# Side-chain replacements in a nanobody against a Myxococcia CYTH domain-containing protein

Target, a CYTH domain-containing protein from Myxococcia (possibly one domain of it): MGTEIERKFLVDVARLPREALREGSRFVQGYLSLSPTVRVRVSERPGLPTEAWITVKGPGGLMRAEYEYAIPVEDARAMVLLCVASLRKTRFRVLVGDHVWDLDQYHDRYEGLWIAEIELDEPDEDFTRPPWITDEVTDDPAYTNAAIALGSLPTPTR

Starting nanobody, numbered sequentially along the chain: QVQLQESGGGLVQPGGSLRLSCSASGSFSSISNMGWYRQALGKQRELVANIAIAGITAYIDSVKGRFTISRDNAKNMVYLQMNSLKPEDTAVYFCNADLYNEENVFELYDYWGQGTQVTVSS

A model of the two together, with the target as the first chain:
Amino acid sequence: MGTEIERKFLVDVARLPREALREGSRFVQGYLSLSPTVRVRVSERPGLPTEAWITVKGPGGLMRAEYEYAIPVEDARAMVLLCVASLRKTRFRVLVGDHVWDLDQYHDRYEGLWIAEIELDEPDEDFTRPPWITDEVTDDPAYTNAAIALGSLPTPTR
Amino acid sequence: QVQLQESGGGLVQPGGSLRLSCSASGSFSSISNMGWYRQALGKQRELVANIAIAGITAYIDSVKGRFTISRDNAKNMVYLQMNSLKPEDTAVYFCNADLYNEENVFELYDYWGQGTQVTVSS
């Protein structure tokens, strides 16, 4: 049984360093279930093999149970078509201090939305705050990827 | 290329009901998801309900129990039955359809109707 400890922040895109936006991975992720979360993800990065995963997540914000398994890519592509909600995003991995951040750029109906995520070993672990993060949204249910995929978050002002 | 046409909007008193319909036409093999979004004056567009080809549905909390989404895959139609309407439901309602390329799921084609006005008068 795995546990994910994760904090989420909104992003001031104007302050992102150019280097952070290189070599991103493209994700498409669909939700077969929203409660509990059952997610299928296909990830693609130029020059690397396509990967696919199925993930079951427990409830919560900061700390959540997480069960994740590699699955065949062809199965994942078919499973995405069965999902009730889906999203596309590009993920950049950015090192700040001793932590790697997942910097997500959302696409389609949420073009312009960016969310930064940091996975922690402990709930109260200290970390270097990059200058490009703003409001913390860890416990805001509107900013879960499931809610974003469903389109529950109002579209951001452009 | 897909065209979406909404119908069924109108003026209704609080507590009343409306049924929105949306037809999809054009060149396509199948539509993965269909849904309804709404945009009130001065506000951002928000999801109301979504329905997958297999019939799985999802709703925002403010409409659960009052609105019901359904689809007829043979006719490429989606419907939104809206009961117990409230003034805060007043908005332009847009039909949405998503098509994925099965061979490349990163190619998403999403289509929108022009919208239909629903007004719940006080």

All structures and outcomes described here are computed predictions, and none is an experimental measurement.

## The CDR3 and CDR2 loops

Round 1 makes the replacement Y100F in the binder's CDR3, and the variant scores level with the starting design. The change removes only a hydroxyl from the ring. Neither version can be placed reliably on the target, so there are no contacts to compare, and the start is retained.

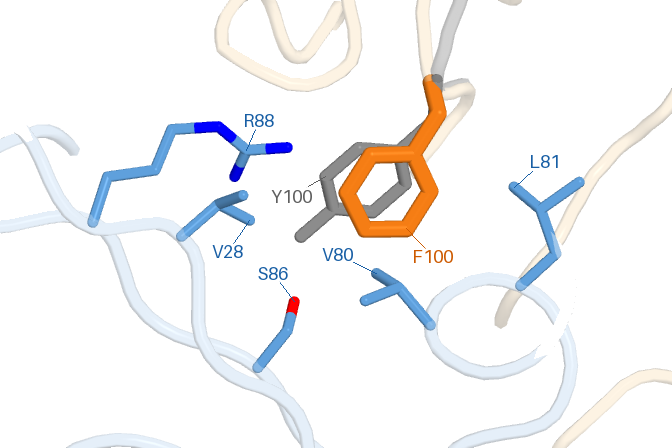
Y100F near target V28, V80, L81, S86 and R88, with the old side chain in gray, the new one in orange and target residues in blue. The close-ups each come from a single predicted structure, whose polar contacts are dashed; some don't hold up in repeat predictions, and the text doesn't count them.

In round 2, D98N+V105Y in CDR3 is predicted to diminish binding and is discarded. One replacement removes a negative charge, and the other puts a large aromatic ring in place of a compact side chain. The binding mode remains uncertain, and neither change can be singled out.

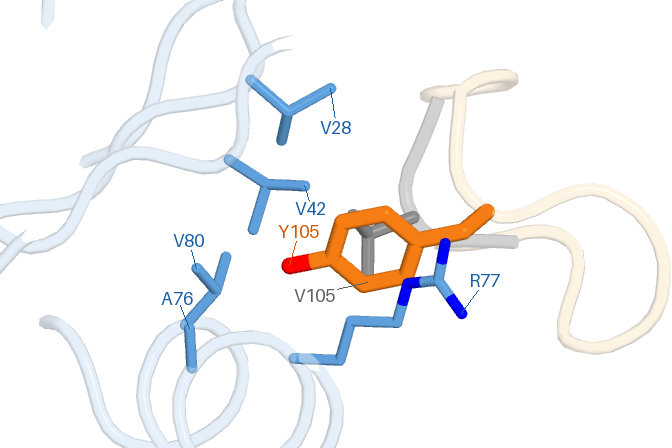
V105Y near target V28, V42, A76, R77 and V80.

Round 3 introduces A58E in CDR2, which scores below the start and is dropped. A methyl group gives way to a longer, charged side chain, but without a dependable model of either complex, contacts cannot explain the loss.

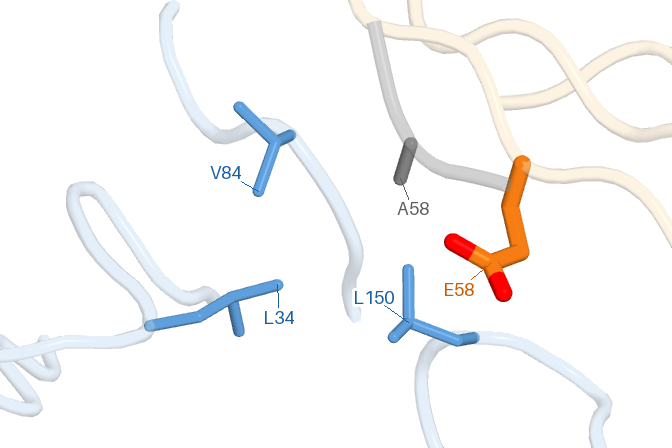
A58E near target L34, V84 and L150.

The CDR3 variant of round 4, N96H+F106Y, is predicted to bind more weakly than the start. It adds an imidazole at one position and a ring hydroxyl at the other. Its placement is also unresolved, so the cause is unknown, and neither replacement is kept.

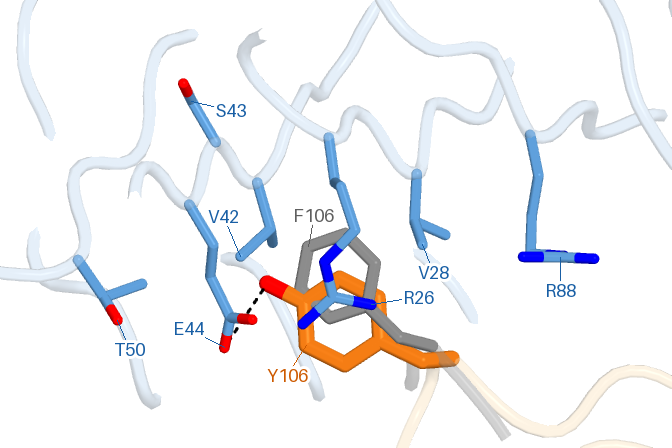
F106Y near target R26, V28, V42, S43, E44, T50 and R88.

In round 5, L108K in CDR3 is predicted to boost binding, and the variant becomes the best design so far. The nanobody now adopts a well-defined position, with its K108 lying lightly against target S86 and D108. A flexible, positively charged side chain plausibly suits these polar and acidic neighbors better than leucine does. The contact is slight, however, and includes no salt bridge, so it explains the gain only in part.

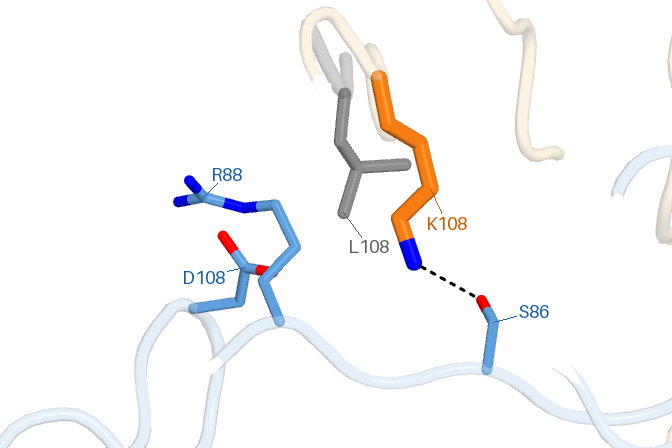
L108K near target S86, R88 and D108.

## Around target V84, R77 and L150

Round 6 adds T57L in CDR2 and scores on a par with the best design so far. Threonine and leucine both merely graze target V84, suggesting that this position offers little surface for a greasier side chain to cover. The binder's neighboring I56 picks up a contact with target L32 to no net benefit, and T57 stays.

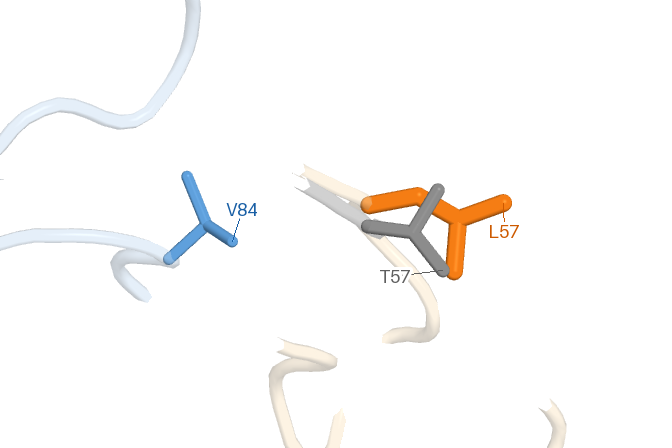
T57L near target V84.

E103Q, the CDR3 replacement of round 7, leaves predicted binding essentially unchanged and is not adopted. Glutamate could in principle pair with target R77, but it only brushes that residue, as does glutamine, so its charge appears to contribute little. Elsewhere in this variant, binder K108 comes close to the like charge of target R109.

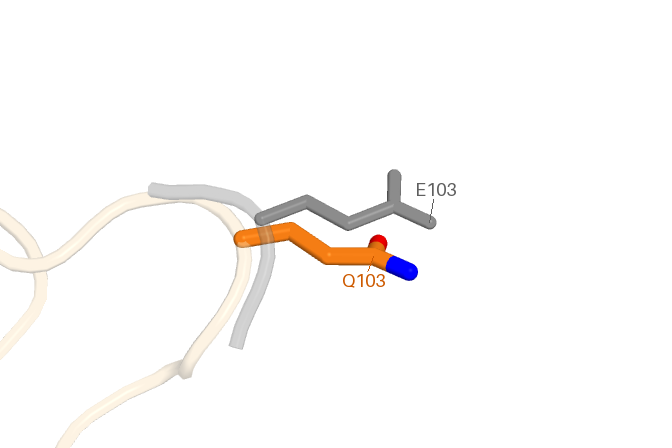
E103Q, with no target residue close enough to be drawn.

In round 8, A52H in CDR2 scores far below the best design so far. Binder A52 sits against target V84, whereas the histidine variant has no reliable position on the target. The likely reading is that a methyl group fills the available space and a bulky, polar ring cannot be accommodated. A52 is retained.

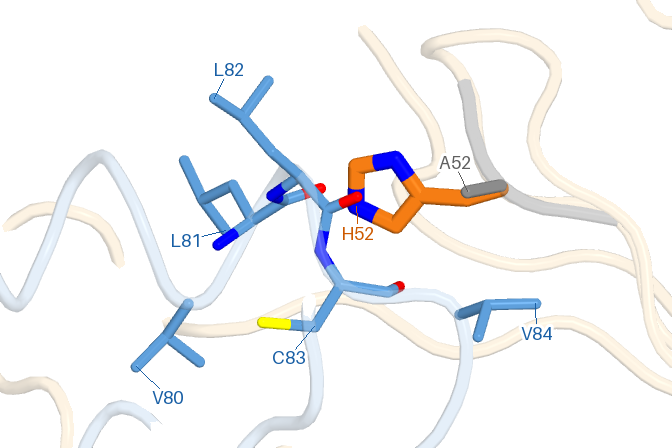
A52H, with the variant laid onto the earlier design's pose, near target V80, L81, L82, C83 and V84.

Round 9 returns to A58E, now alongside K108, and the replacement is again predicted to diminish binding. In this background binder A58 rests on L150 in a target helix, and with glutamate the binding mode becomes uncertain. A carboxylate beside leucine would give up water without gaining a polar partner, which may account for the result in both backgrounds. Alanine stays.

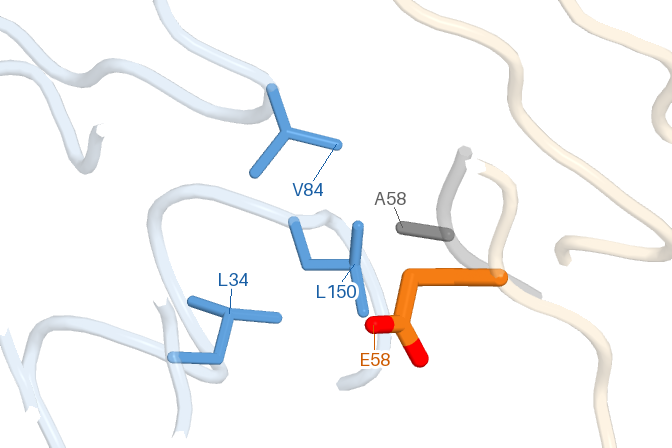
A58E in the K108 background, near target L34, V84 and L150.

## CDR3 on the target's strands and CDR2 beside V84

The round 10 variant, V105D in CDR3, is predicted to bind far more weakly and is rejected. Binder V105 nestles against target V28 and V42, both in strands, and against the helical residue R77. With aspartate, the complex is no longer well defined. Although an arginine is nearby, any attraction to it seems to be outweighed by the cost of pressing a charge against two valines.

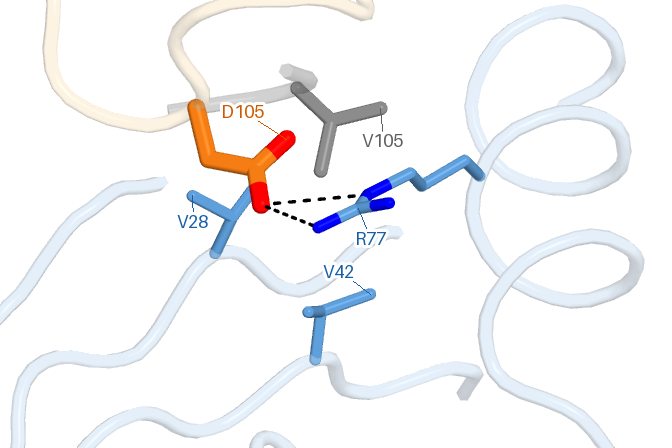
V105D near target V28, V42 and R77.

Round 11 combines I56L in CDR2 with F106N in CDR3 and scores far below the best design so far, so neither is carried forward. Binder I56 contacts target V84, while F106 spreads across two stretches of target strand, R26, F27 and V28 in one and V42, S43 and E44 in the other. The variant cannot be placed with confidence. Exchanging a broad ring for a small amide is the more drastic change, but this round alone cannot separate the two.

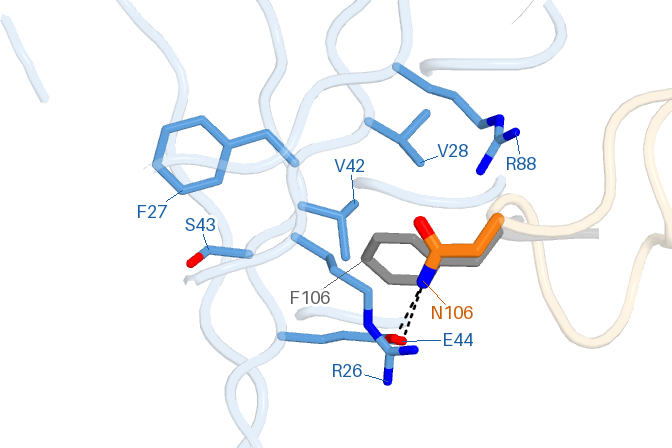
F106N near target R26, F27, V28, V42, S43, E44 and R88.

In round 12, F106H is predicted to diminish binding and is set aside. Histidine preserves the binding mode and most of the phenylalanine's contacts, losing target S43 while its backbone forms a hydrogen bond to target R88. A flat ring thus appears sufficient to occupy the site, but a smaller, more polar one probably covers the valines less effectively.

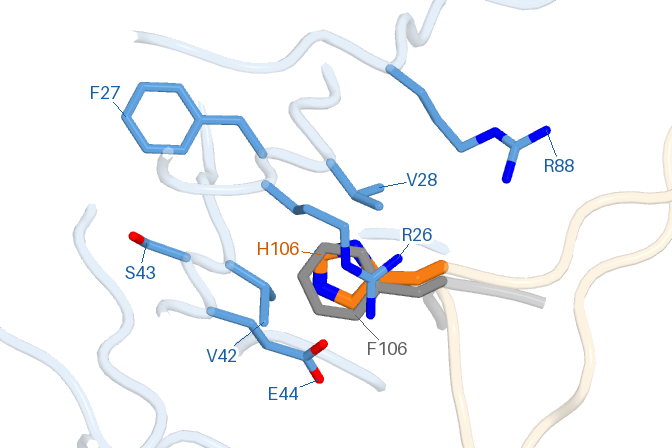
F106H near target R26, F27, V28, V42, S43, E44 and R88.

Round 13 tests I56L alone, with no appreciable change in predicted binding, and I56 is kept. Leucine maintains the contact with target V84 and adds target L32, while binder N50 loses its hydrogen bond to the V84 backbone. Either aliphatic side chain seems acceptable here, which points to F106N as the main source of the large loss in round 11.

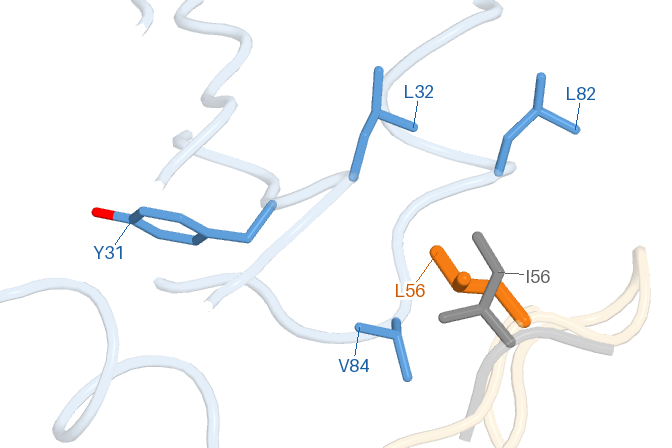
I56L near target Y31, L32, L82 and V84.

F106L, in round 14, scores below the best design so far and is not retained. The broad footprint of binder F106 on the target's strands gives way to an uncertain binding mode. Because leucine is nonpolar too, hydrophobicity alone appears insufficient. Together with the asparagine and histidine variants, this suggests that the site favors a ring that is both flat and nonpolar.

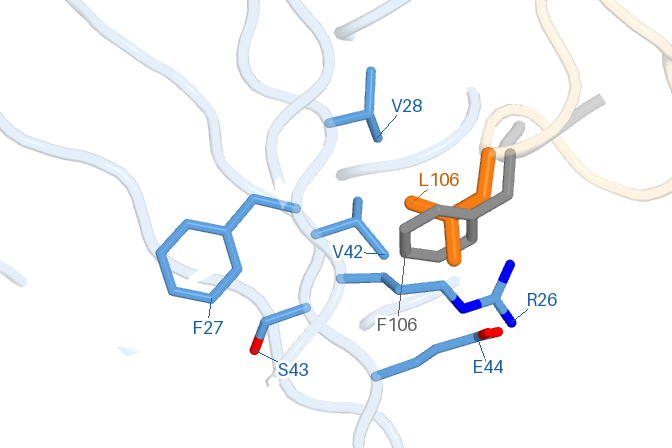
F106L near target R26, F27, V28, V42, S43 and E44.

## Along target V80 to S86 and at R109

In round 15, the CDR1 variant N33V is predicted to bind more tightly and becomes the best design so far. Binder N33 both contacts target V84 and forms a hydrogen bond to the backbone of target C83, whereas valine keeps only the V84 contact. A nonpolar partner for V84 is apparently worth more than that bond, perhaps because an amide must shed water to enter the interface.

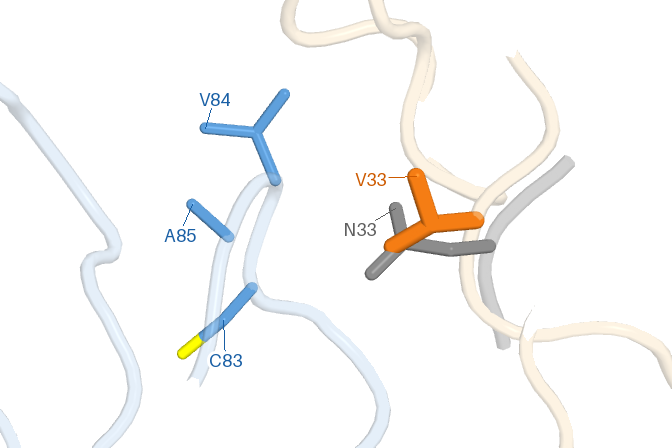
N33V near target C83, V84 and A85.

Round 16 pairs S32N in CDR1 with Y100F in CDR3 and is predicted to boost binding, so both are carried forward. Binder S32 only skims target L81 and C83, but the longer asparagine reaches the L81 backbone with a hydrogen bond. At binder position 100, phenylalanine gives up tyrosine's hydrogen bond to target S86, keeps V80 and L81, and now also lies against V28 and S86. Binder V105 meanwhile loses contact with target V42.

The new hydrogen bond and the wider nonpolar contact could each help. Y100F alone made no difference in round 1, but that background lacked a defined binding mode, so the credit here cannot be divided.

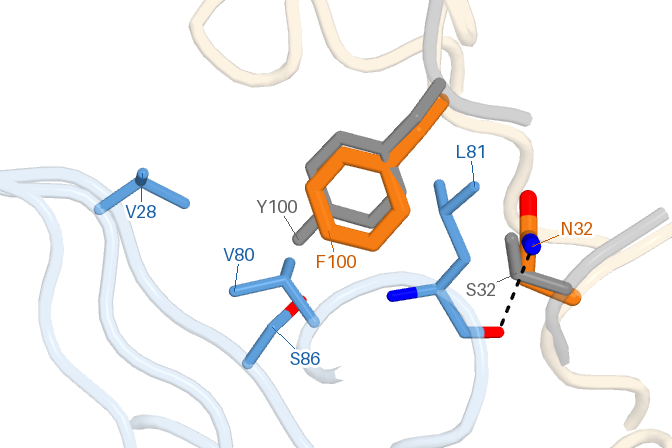
S32N+Y100F near target V28, V80, L81 and S86.

In round 17, N50L in CDR2 and D110E in CDR3 together score above the best design so far, and both are kept. Binder L50, like the asparagine before it, makes only marginal contact with target V84 and L150, though it matches their nonpolar character better. Binder E110 preserves the salt bridge to target R109 with a side chain one carbon longer.

Elsewhere, binder K108 gains a hydrogen bond to the target's S86 backbone, while binder A58 leaves target L150 and binder D98 loses its salt bridge to R109. These mixed shifts do not clearly explain the gain, and neither replacement is tested alone.

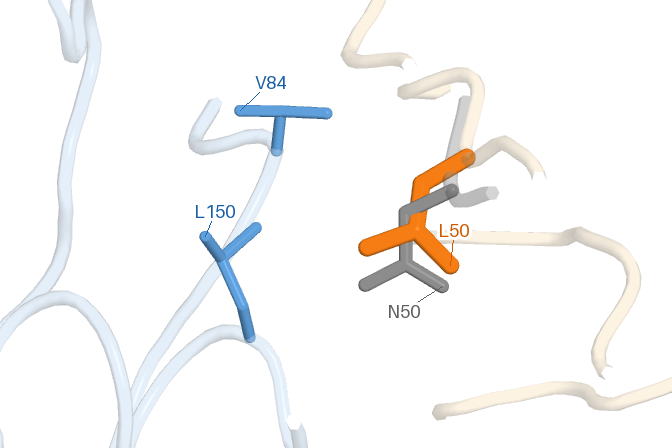
N50L near target V84 and L150.

## The assembled interface

The best design overall carries S32N+N33V+N50L+Y100F+L108K+D110E. It scores far above the start, and its modelled interface is well defined.

Final nanobody: QVQLQESGGGLVQPGGSLRLSCSASGSFSSINVMGWYRQALGKQRELVALIAIAGITAYIDSVKGRFTISRDNAKNMVYLQMNSLKPEDTAVYFCNADLFNEENVFEKYEYWGQGTQVTVSS

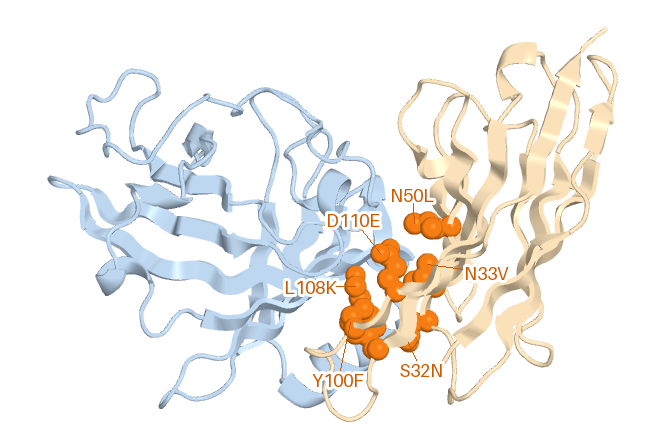
The whole final complex, with the target in pale blue, the binder in pale orange and side chains that differ from the start as orange spheres.

The predictions favor a binder that covers two neighboring, largely nonpolar patches. The first spans the target's strands at V28 and V42 and its helix at V80 and L81, and is served by CDR3. It suits a flat, nonpolar ring at binder position 106, a compact hydrophobic residue at 105 and an aromatic ring at 100, with binder E102 also resting on target L81. The second centers on target V84 and suits valine at binder position 33, a residue as small as alanine at 52, and isoleucine or leucine at 56.

Polar side chains are favored where they find a specific partner: binder N32 with the target's L81 backbone, K108 with target S86, and E110 with target R109. The framework, untested by replacement, extends the modelled interface. Its Y37 and W112 lie against target R109, Y37 also forms hydrogen bonds to R109 and the L150 backbone, L47 covers target L150, and Q44 meets target P154 and the T155 backbone.

The predictions disfavor acidic side chains at binder positions 58 and 105, a bulky polar ring at 52, and a smaller or more polar substitute for F106. The replacements tried at the peripheral positions 57 and 103 make little predicted difference.